Side-chain swaps in an antibody Fv against an NtrC family response regulator

The target is a DNA-binding NtrC family response regulator from Rhizobiaceae, possibly just one domain of it. The Fv sits over a strand edge and the helices and loops on either side.

Target: MYKRTVLIVEDDLLIRMVLADTLADEGYNVIEAGTVLEAVAVLGRRKIDAVITDVDMPGGLSGLDLARMISSSDMKVPVIITSGGSIVAPEELPSDAVFMPKPYGMNAISAMVGEMTAAETRKMAS

Starting Fv: VH: EVQLVQSGAEVKKPGESLKISCKGSGYTSTLYFIGWVRQMPGKGLEWMGMILLYDSNTRYSPSFQGQVTISADKSITTAYLQWSSLKASDTAMYYCARSSLFGPELRKFPWGQGTLVTVSS VL: DIVMTQTPLSSPVTLGQPASISCRSSQSLESRFGANSLSWLQQRPGQPPRLLIYKVSDRASGVPDRFSGSGAGTDFTLKISRVEAEDVGVYYCMQRYYESWTFGGGTKVEIK

Backbone model:
Amino acid sequence: MYKRTVLIVEDDLLIRMVLADTLADEGYNVIEAGTVLEAVAVLGRRKIDAVITDVDMPGGLSGLDLARMISSSDMKVPVIITSGGSIVAPEELPSDAVFMPKPYGMNAISAMVGEMTAAETRKMAS
Amino acid sequence: EVQLVQSGAEVKKPGESLKISCKGSGYTSTLYFIGWVRQMPGKGLEWMGMILLYDSNTRYSPSFQGQVTISADKSITTAYLQWSSLKASDTAMYYCARSSLFGPELRKFPWGQGTLVTVSS
Amino acid sequence: DIVMTQTPLSSPVTLGQPASISCRSSQSLESRFGANSLSWLQQRPGQPPRLLIYKVSDRASGVPDRFSGSGAGTDFTLKISRVEAEDVGVYYCMQRYYESWTFGGGTKVEIK
């Protein structure tokens, strides 16, 4: 059975660790990044099945910038965007993106990953 | 097609409890919000709160915090609005509406048919 | 807390004539990314609300092109170019960010 790989883009180490542990327990391979630039580097070197990104990160680029970069590419990677502080208009989300506002339940975000990666599998099989 | 079907009209007396429902159909996921909206007779729309069906993550309007309870049973795709002690001022039409977490589906905003609650002596 | 104020409260209109409804929010609805999250709802007599306009200016499915929306920041407008009998009802502006929903006070459109 192939494990799906999830990239977590979050600069808060505790949130990132808890989310990574939750996804690993669900059977995912997990890669972590603390900035958008790190995430872009990972996406260029690895096959990633889903991205979870916070809006606010150090380094001058936001998680919404990352989602737009992925959406404009041929990668077809679903993106879950989270935010606790920054206002994201629902209408700003790219077509393959979903917004999960903080505070979110870890089981709910894991279930969302499952739904988004399953939907992508159905597209590839057809 | 996504549909929201609300429970029937209620006639109650002050001090009684009440729980009304909003059942969704036409989709399989529970990863969406159901919002509750009050409309008092001849008045506008008031947001009361909303709940993520999957895990019951709930948000209340400050005006309604502590006044009502919003809950859900994801196994039957149903959200609830509940009063422990009704007042005459709770006489209103109550709507539920579904808000998707997915950007493309935000252009869809289905509403239930409404539940009329009448509270009088 | 965002407060949204609609004017006029009532708009009696001769059949076939235009109507214009204004919505002003107490805070900018423009995100730091340049989008405005403003919707318009229509509530016909005896019916639940329905989505009319989203993203300030995009019509929902099945909404005739006589309805148009415009604006940015704190000031938004809904226009009906030629009011028909089926357009009678109350119109609400609304924001629905992920944390909360806010409605304007409503504007009643009626045929005089």
């Amino acid at each position: 059975m192939y494990k799906r790989t999830v990239l977590i883009v979050e600069d808060d180490l505790l949130i990132r660790m808890v989310l990574a542990d939750t996804l690993a327990d669900e059977g995912y391979n997990v890669i972590e990044a603390g900035t958008v630039l790190e995430a872009v580097a990972v996406l260029g070197r690895r096959k990633i099945d889903a991205v979870i990104t916070d809006v606010d990160m150090p380094g001058g680029l936001s998680g919404l910038d990352l989602a737009r970069m992925i959406s404009s590419s041929d990668m077809k990677v679903p993106v879950i965007i989270t935010s606790g502080g920054s206002i994201v208009a629902p209408e700003e989300l790219p077509s393959d993106a979903v917004f999960m506002p903080k505070p979110y339940g870890m089981n709910a975000i894991s279930a969302m990953v499952g739904e988004m990666t399953a939907a992508e599998t159905r597209k590839m099989a057809s | 097609e996504v549909q929201l079907v609300q429970s029937g009209a209620e006639v109650k007396k002050p001090g009684e409890s009440l729980k009304i429902s909003c059942k969704g159909s036409g989709y399989t996921s529970t990863l969406y919000f159901i919002g509750w909206v009050r409309q008092m007779p001849g008045k506008g729309l008031e947001w009361m709160g909303m709940i993520l069906l999957y895990d019951s993550n709930t948000r209340y309007s400050p005006s309604f915090q502590g006044q009502v309870t919003i809950s859900a049973d994801k196994s039957i795709t149903t959200a609830y609005l509940q009063w422990s002690s009704l007042k005459a001022s709770d006489t209103a039409m109550y709507y539920c509406a579904r808000s998707s977490l997915f950007g493309p589906e935000l252009r869809k905003f289905p509403w239930g048919q409404g539940t009329l609650v009448t509270v009088s002596s | 807390d965002i407060v949204m104020t609609q004017t006029p409260l009532s708009s009696p209109v001769t059949l076939g004539q235009p109507a214009s409804i204004s919505c002003r929010s107490s805070q900018s609805l423009e995100s730091r990314f340049g989008a405005n999250s403003l919707s318009w709802l229509q509530q016909r007599p005896g019916q639940p609300p329905r989505l009319l306009i989203y993203k300030v200016s995009d019509r929902a499915s099945g909404v005739p092109d006589r309805f148009s929306g415009s604006g940015a920041g704190t000031d938004f407008t809904l226009k009906i170019s030629r009011v028909e009998a089926e357009d009678v009802g109350v119109y609400y502006c609304m924001q629905r960010y992920y944390e909360s929903w806010t409605f304007g006070g409503g504007t009643k459109v009626e045929i005089k």

Every structure and effect on binding here comes from computation, not experiment. HC and LC mark the binder's heavy and light chains, each numbered sequentially, and residues without a prefix are the target's. Each trial is compared with the current lead, initially the starting Fv.

With HC D55E and LC R96K installed, predicted binding is weaker. The original residues only graze the target, HC D55 near G105 and A108 and LC R96 near P90. Both swaps conserve charge, and the variant has no reliable pose to explain the loss.

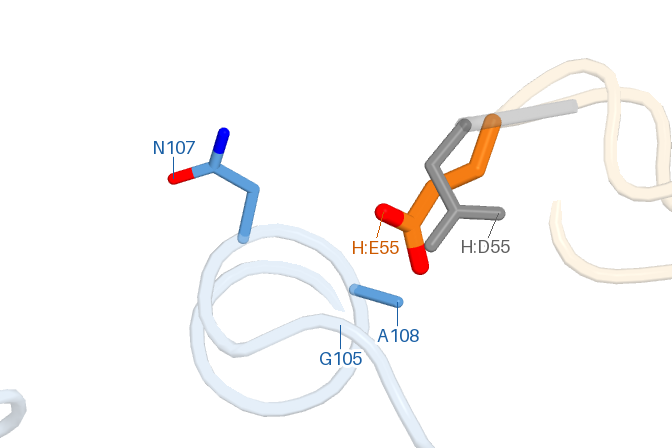
HC D55E near G105, N107 and A108, with the old side chain gray, the new one orange and target residues blue. Throughout, dashed lines are the polar contacts of just the one model drawn; a bond that most other predictions lack is treated as absent in the text.

For HC Y54L with HC P104K, the prediction is better binding, and this becomes the current lead. In CDR-H2, the tyrosine's hydrogen bond to the N107 backbone gives way to leucine packing against M100, A111 and M112, a greasy patch that suits an aliphatic side chain. The lysine adds a backbone hydrogen bond with S95 and a salt bridge to D96, despite nearby K123. Either swap could be responsible.

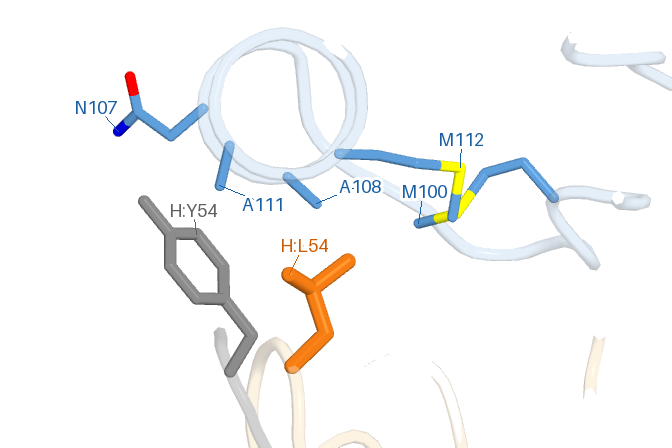
HC Y54L beside M100, N107, A111 and M112.

Next come HC S99Q and HC F102R, and predicted affinity improves greatly, so both are kept. The glutamine just reaches P90, and the arginine lies against V98 as the phenylalanine did. HC L101 regains a backbone bond with F99 lost in the previous trial, while the D96 salt bridge goes. These contacts don't readily explain so large a gain.

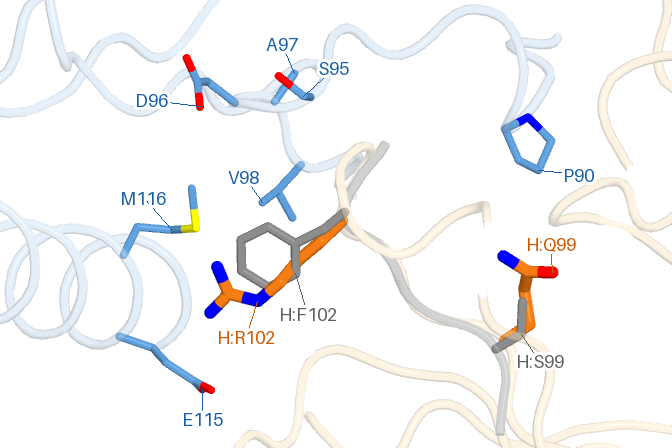
HC F102R and HC S99Q with P90, V98 and E115.

With LC Y98W in place, the Fv is expected to bind better, and the swap joins the current lead. Tryptophan keeps the tyrosine's contacts with P90, L93 and F99, reaches G85 and hydrogen-bonds to the V88 backbone. The larger ring seems to fit this loop more fully.

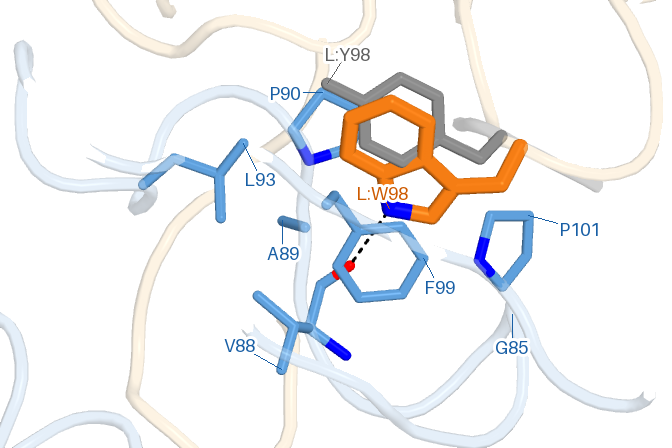
LC Y98W among G85, V88, P90, L93 and F99.

For LC W98M, the computed call is far worse. Methionine holds none of the tryptophan's contacts steadily, probably because a flexible chain cannot replace a broad ring and its hydrogen-bond donor.

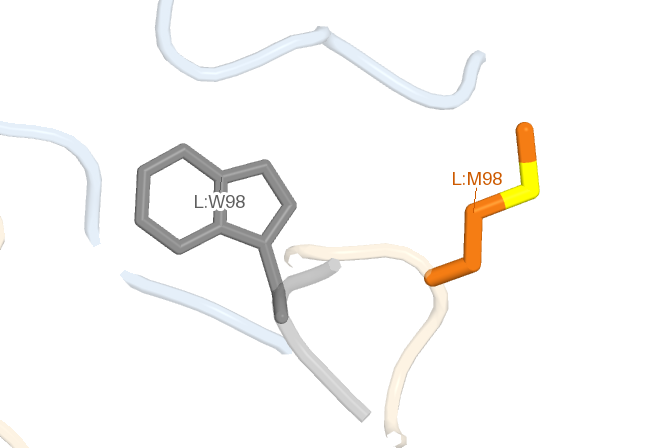
LC W98M, with the old binder laid onto the new pose and no target residue near enough to draw.

HC D55M and HC G103E go in together, and predicted affinity drops sharply. In the current lead, HC D55 rests on A108 and HC G103 pairs backbone to backbone with A97. The variant cannot be placed with confidence, so crowding at the glycine position is only a guess.

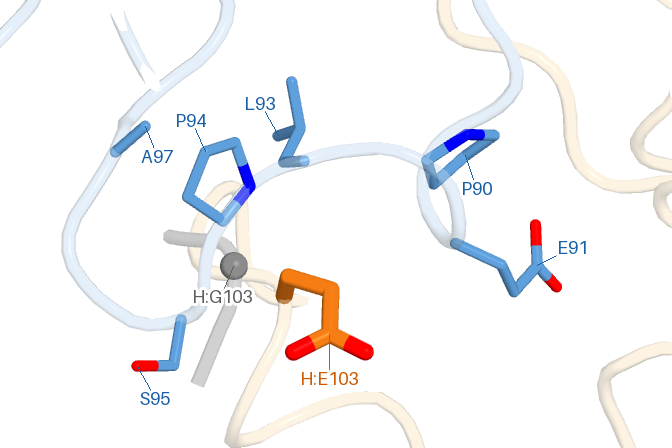
HC G103E near L93, P94, S95 and A97.

With HC D55W and LC K55Y installed, the model gives a far poorer binder. The new rings still touch A108 and E91, respectively. Removing a positive charge beside E91 may hurt, but the contacts show no clear cause.

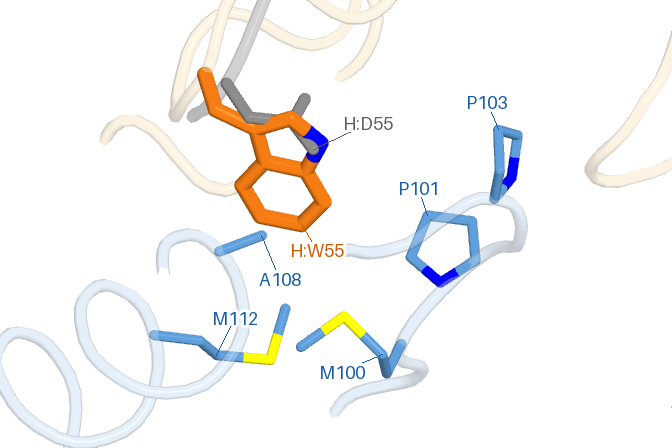
HC D55W near M100, P101 and A108.

For HC L31R, the prediction is far worse. Leucine lies against M112 and E115; arginine keeps M112 and forms a salt bridge with E115. However, HC S29 and HC T30 each lose a hydrogen bond to E115, and HC L54 leaves A111. The new ion pair apparently costs more than it returns.

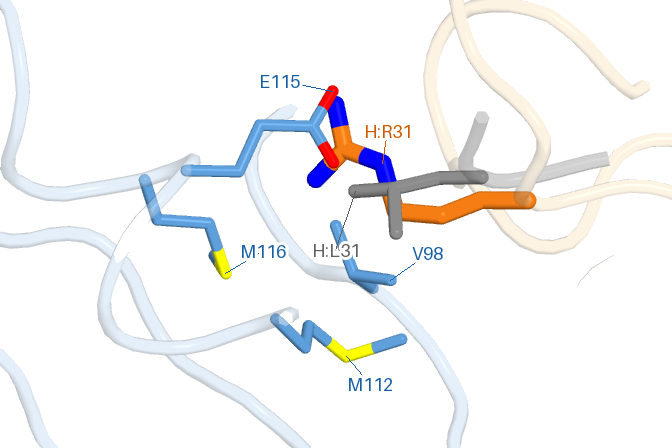
HC L31R beside M112 and E115.

The next pair is LC F33Y and LC L38F, and computed affinity falls steeply. Tyrosine keeps the phenylalanine's contacts with V55, S62 and L64, but trades E92 for a hydrogen bond to D56. LC position 38 loses its faint contact with E91. The damage cannot be assigned to either swap alone.

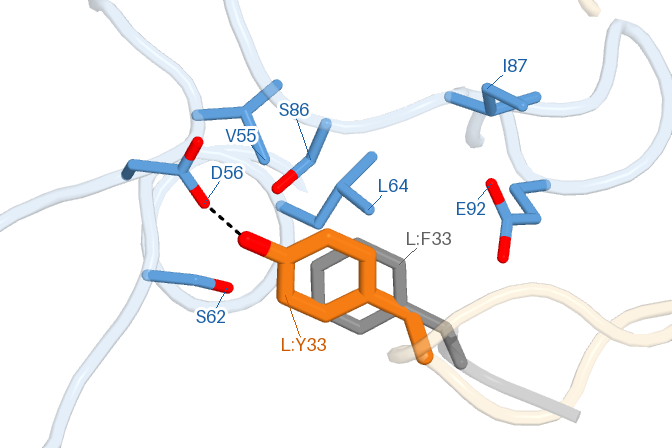
LC F33Y among V55, D56, S62, L64 and E92.

With LC F33H and LC W98V, expected binding is much weaker. Histidine hydrogen-bonds to S62 and touches L64 but gives up V55 and E92, while valine retains only F99 of the tryptophan's partners. Thinner packing at both sites is the likely cause.

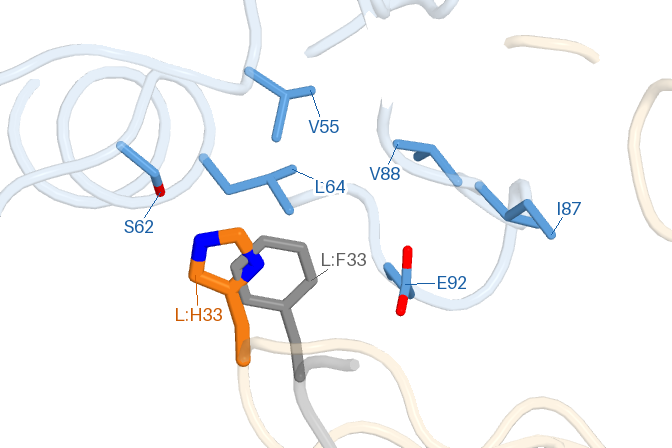
LC F33H near V55, S62, L64 and E92.

For HC G103Y with HC L106V, the computed call is far worse. Tyrosine keeps the A97 backbone bond and adds packing against L93, P94 and S95, while valine holds P90 but exchanges L93 for E91. HC K104 comes off S95, which suggests that CDR-H3 is displaced.

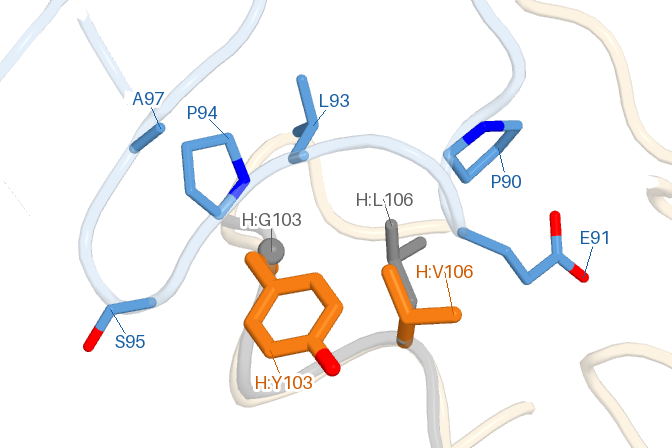
HC G103Y and HC L106V with P90, L93, S95 and A97.

HC L54Q follows, and predicted affinity is much lower. Leucine covers M100, A108, A111 and M112, whereas glutamine only brushes A111, and HC T30 loses its bonds to E115. New salt bridges elsewhere don't compensate. A polar amide appears poorly matched to this methionine-rich patch.

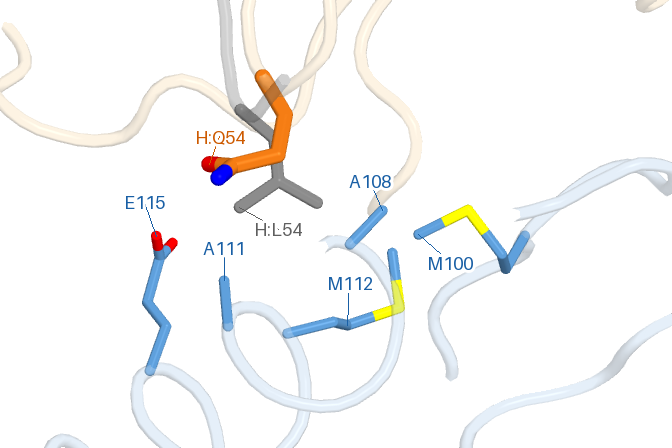
HC L54Q beside M100, A108, A111 and M112.

With HC K104R and HC L106S installed, predicted binding is about the same, so the current lead stays. Arginine preserves the S95 contacts and adds a salt bridge to D96, while serine gives up most of the leucine's packing against P90 and L93. The effects may cancel, or both may be small.

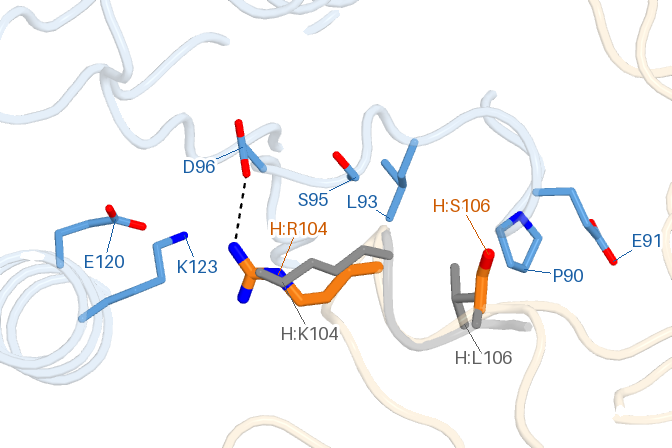
HC K104R and HC L106S with P90, L93, S95 and D96.

For HC R102N, the prediction is worse. In the current lead, the arginine only skims A97, V98 and E115. Asparagine sits against V98, but neighboring HC K104 trades its S95 contacts for a D96 salt bridge. The arginine may therefore help indirectly, through the shape of the loop.

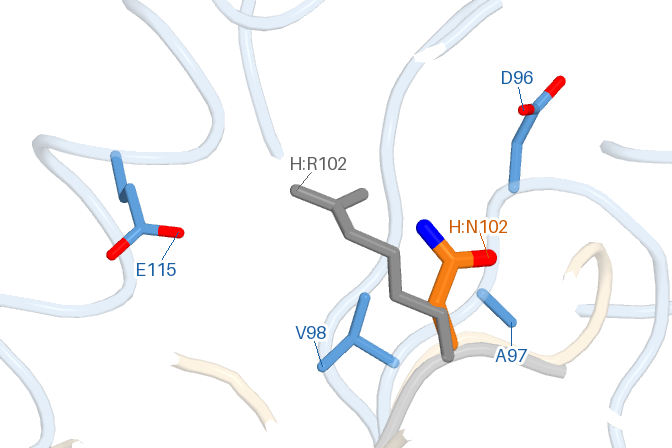
HC R102N near D96, A97, V98 and E115.

HC G103Y goes in alone, and modelled affinity falls sharply. The ring again meets L93, P94 and S95, but the backbone bonds to A97 and S95 both disappear. This swap is thus harmful without HC L106V, probably because glycine lets the main chain lie close to the target.

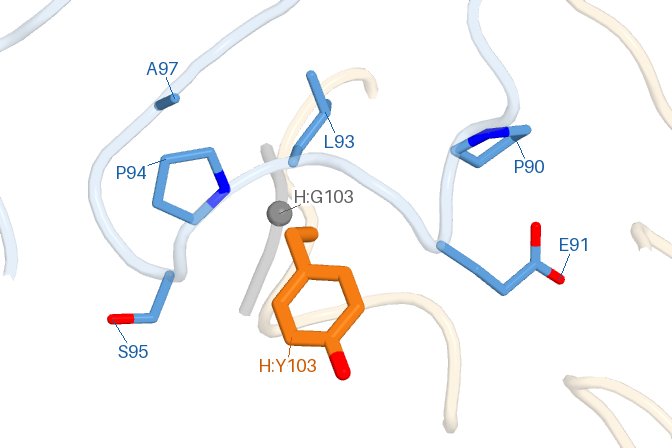
HC G103Y beside L93, P94, S95 and A97.

With LC F33V and LC G34L in place, the Fv is predicted to bind far worse. Valine touches A89 instead of the V55 and L64 patch, and leucine finds no stable partner where glycine grazed E92. LC S31 and LC A35 lose E92 and LC R32 loses D56, suggesting that much of CDR-L1 shifts.

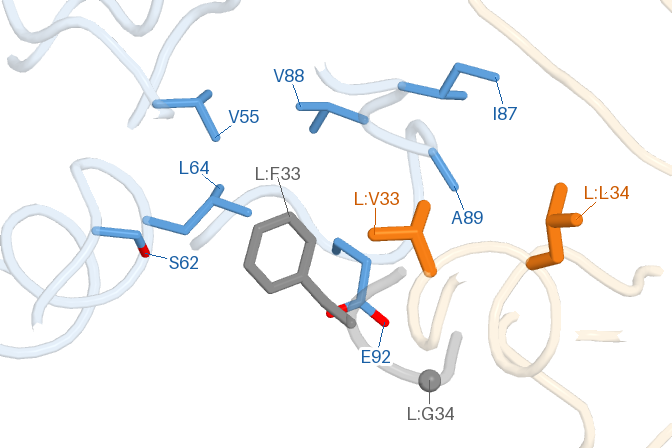
LC F33V and LC G34L with V55, L64, A89 and E92.

For HC L31W with HC L101Y, the computed call is far worse. Tyrosine preserves the backbone bond with F99, while tryptophan keeps M112 but loses E115. HC T30 also lets go of E115, and HC L54 of A111. The resemblance to HC L31R points to bulk at HC position 31, though this pair doesn't isolate it.

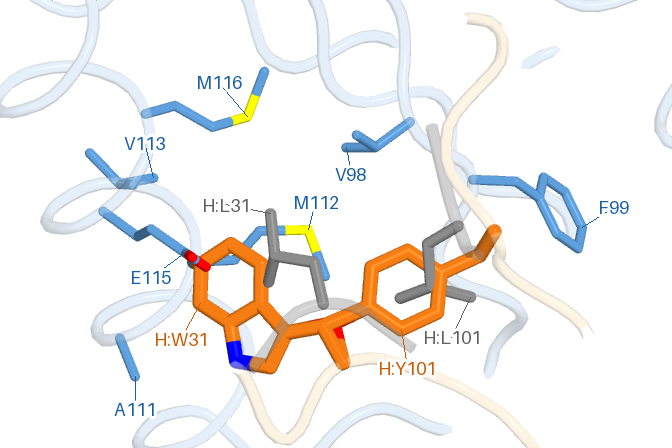
HC L31W and HC L101Y with F99, A111, M112 and E115.

The best design overall carries HC Y54L, HC S99Q, HC F102R, HC P104K and LC Y98W. It is predicted to bind far better than the start, with a confidently modelled interface.

Final Fv: VH: EVQLVQSGAEVKKPGESLKISCKGSGYTSTLYFIGWVRQMPGKGLEWMGMILLLDSNTRYSPSFQGQVTISADKSITTAYLQWSSLKASDTAMYYCARQSLRGKELRKFPWGQGTLVTVSS VL: DIVMTQTPLSSPVTLGQPASISCRSSQSLESRFGANSLSWLQQRPGQPPRLLIYKVSDRASGVPDRFSGSGAGTDFTLKISRVEAEDVGVYYCMQRYWESWTFGGGTKVEIK

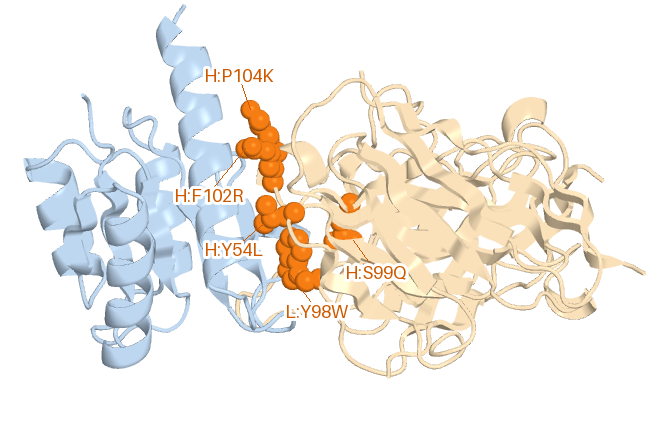
The final complex, with the target pale blue, the binder pale orange and side chains that differ from the start as orange spheres.

Against this target, the predictions favor two aromatic anchors on the light chain: tryptophan at LC 98, against P90, L93 and F99, and probably phenylalanine at LC 33, against V55 and L64, though the latter is only varied in pairs. On the helical side, they favor leucine at HC 54 for the M100 and M112 patch, and leucine at HC 31, which leaves HC S29 and HC T30 free to hydrogen-bond with E115.

Between these sites, they favor a CDR-H3 whose backbone pairs with F99, A97 and S95, with glycine at HC 103 and arginine at HC 102. HC 104 and HC 106 tolerate at least one joint change. The things to avoid are bulk at HC 103 or HC 31, a polar amide at HC 54, loss of the ring at LC 98, and salt bridges gained at the expense of existing hydrogen bonds.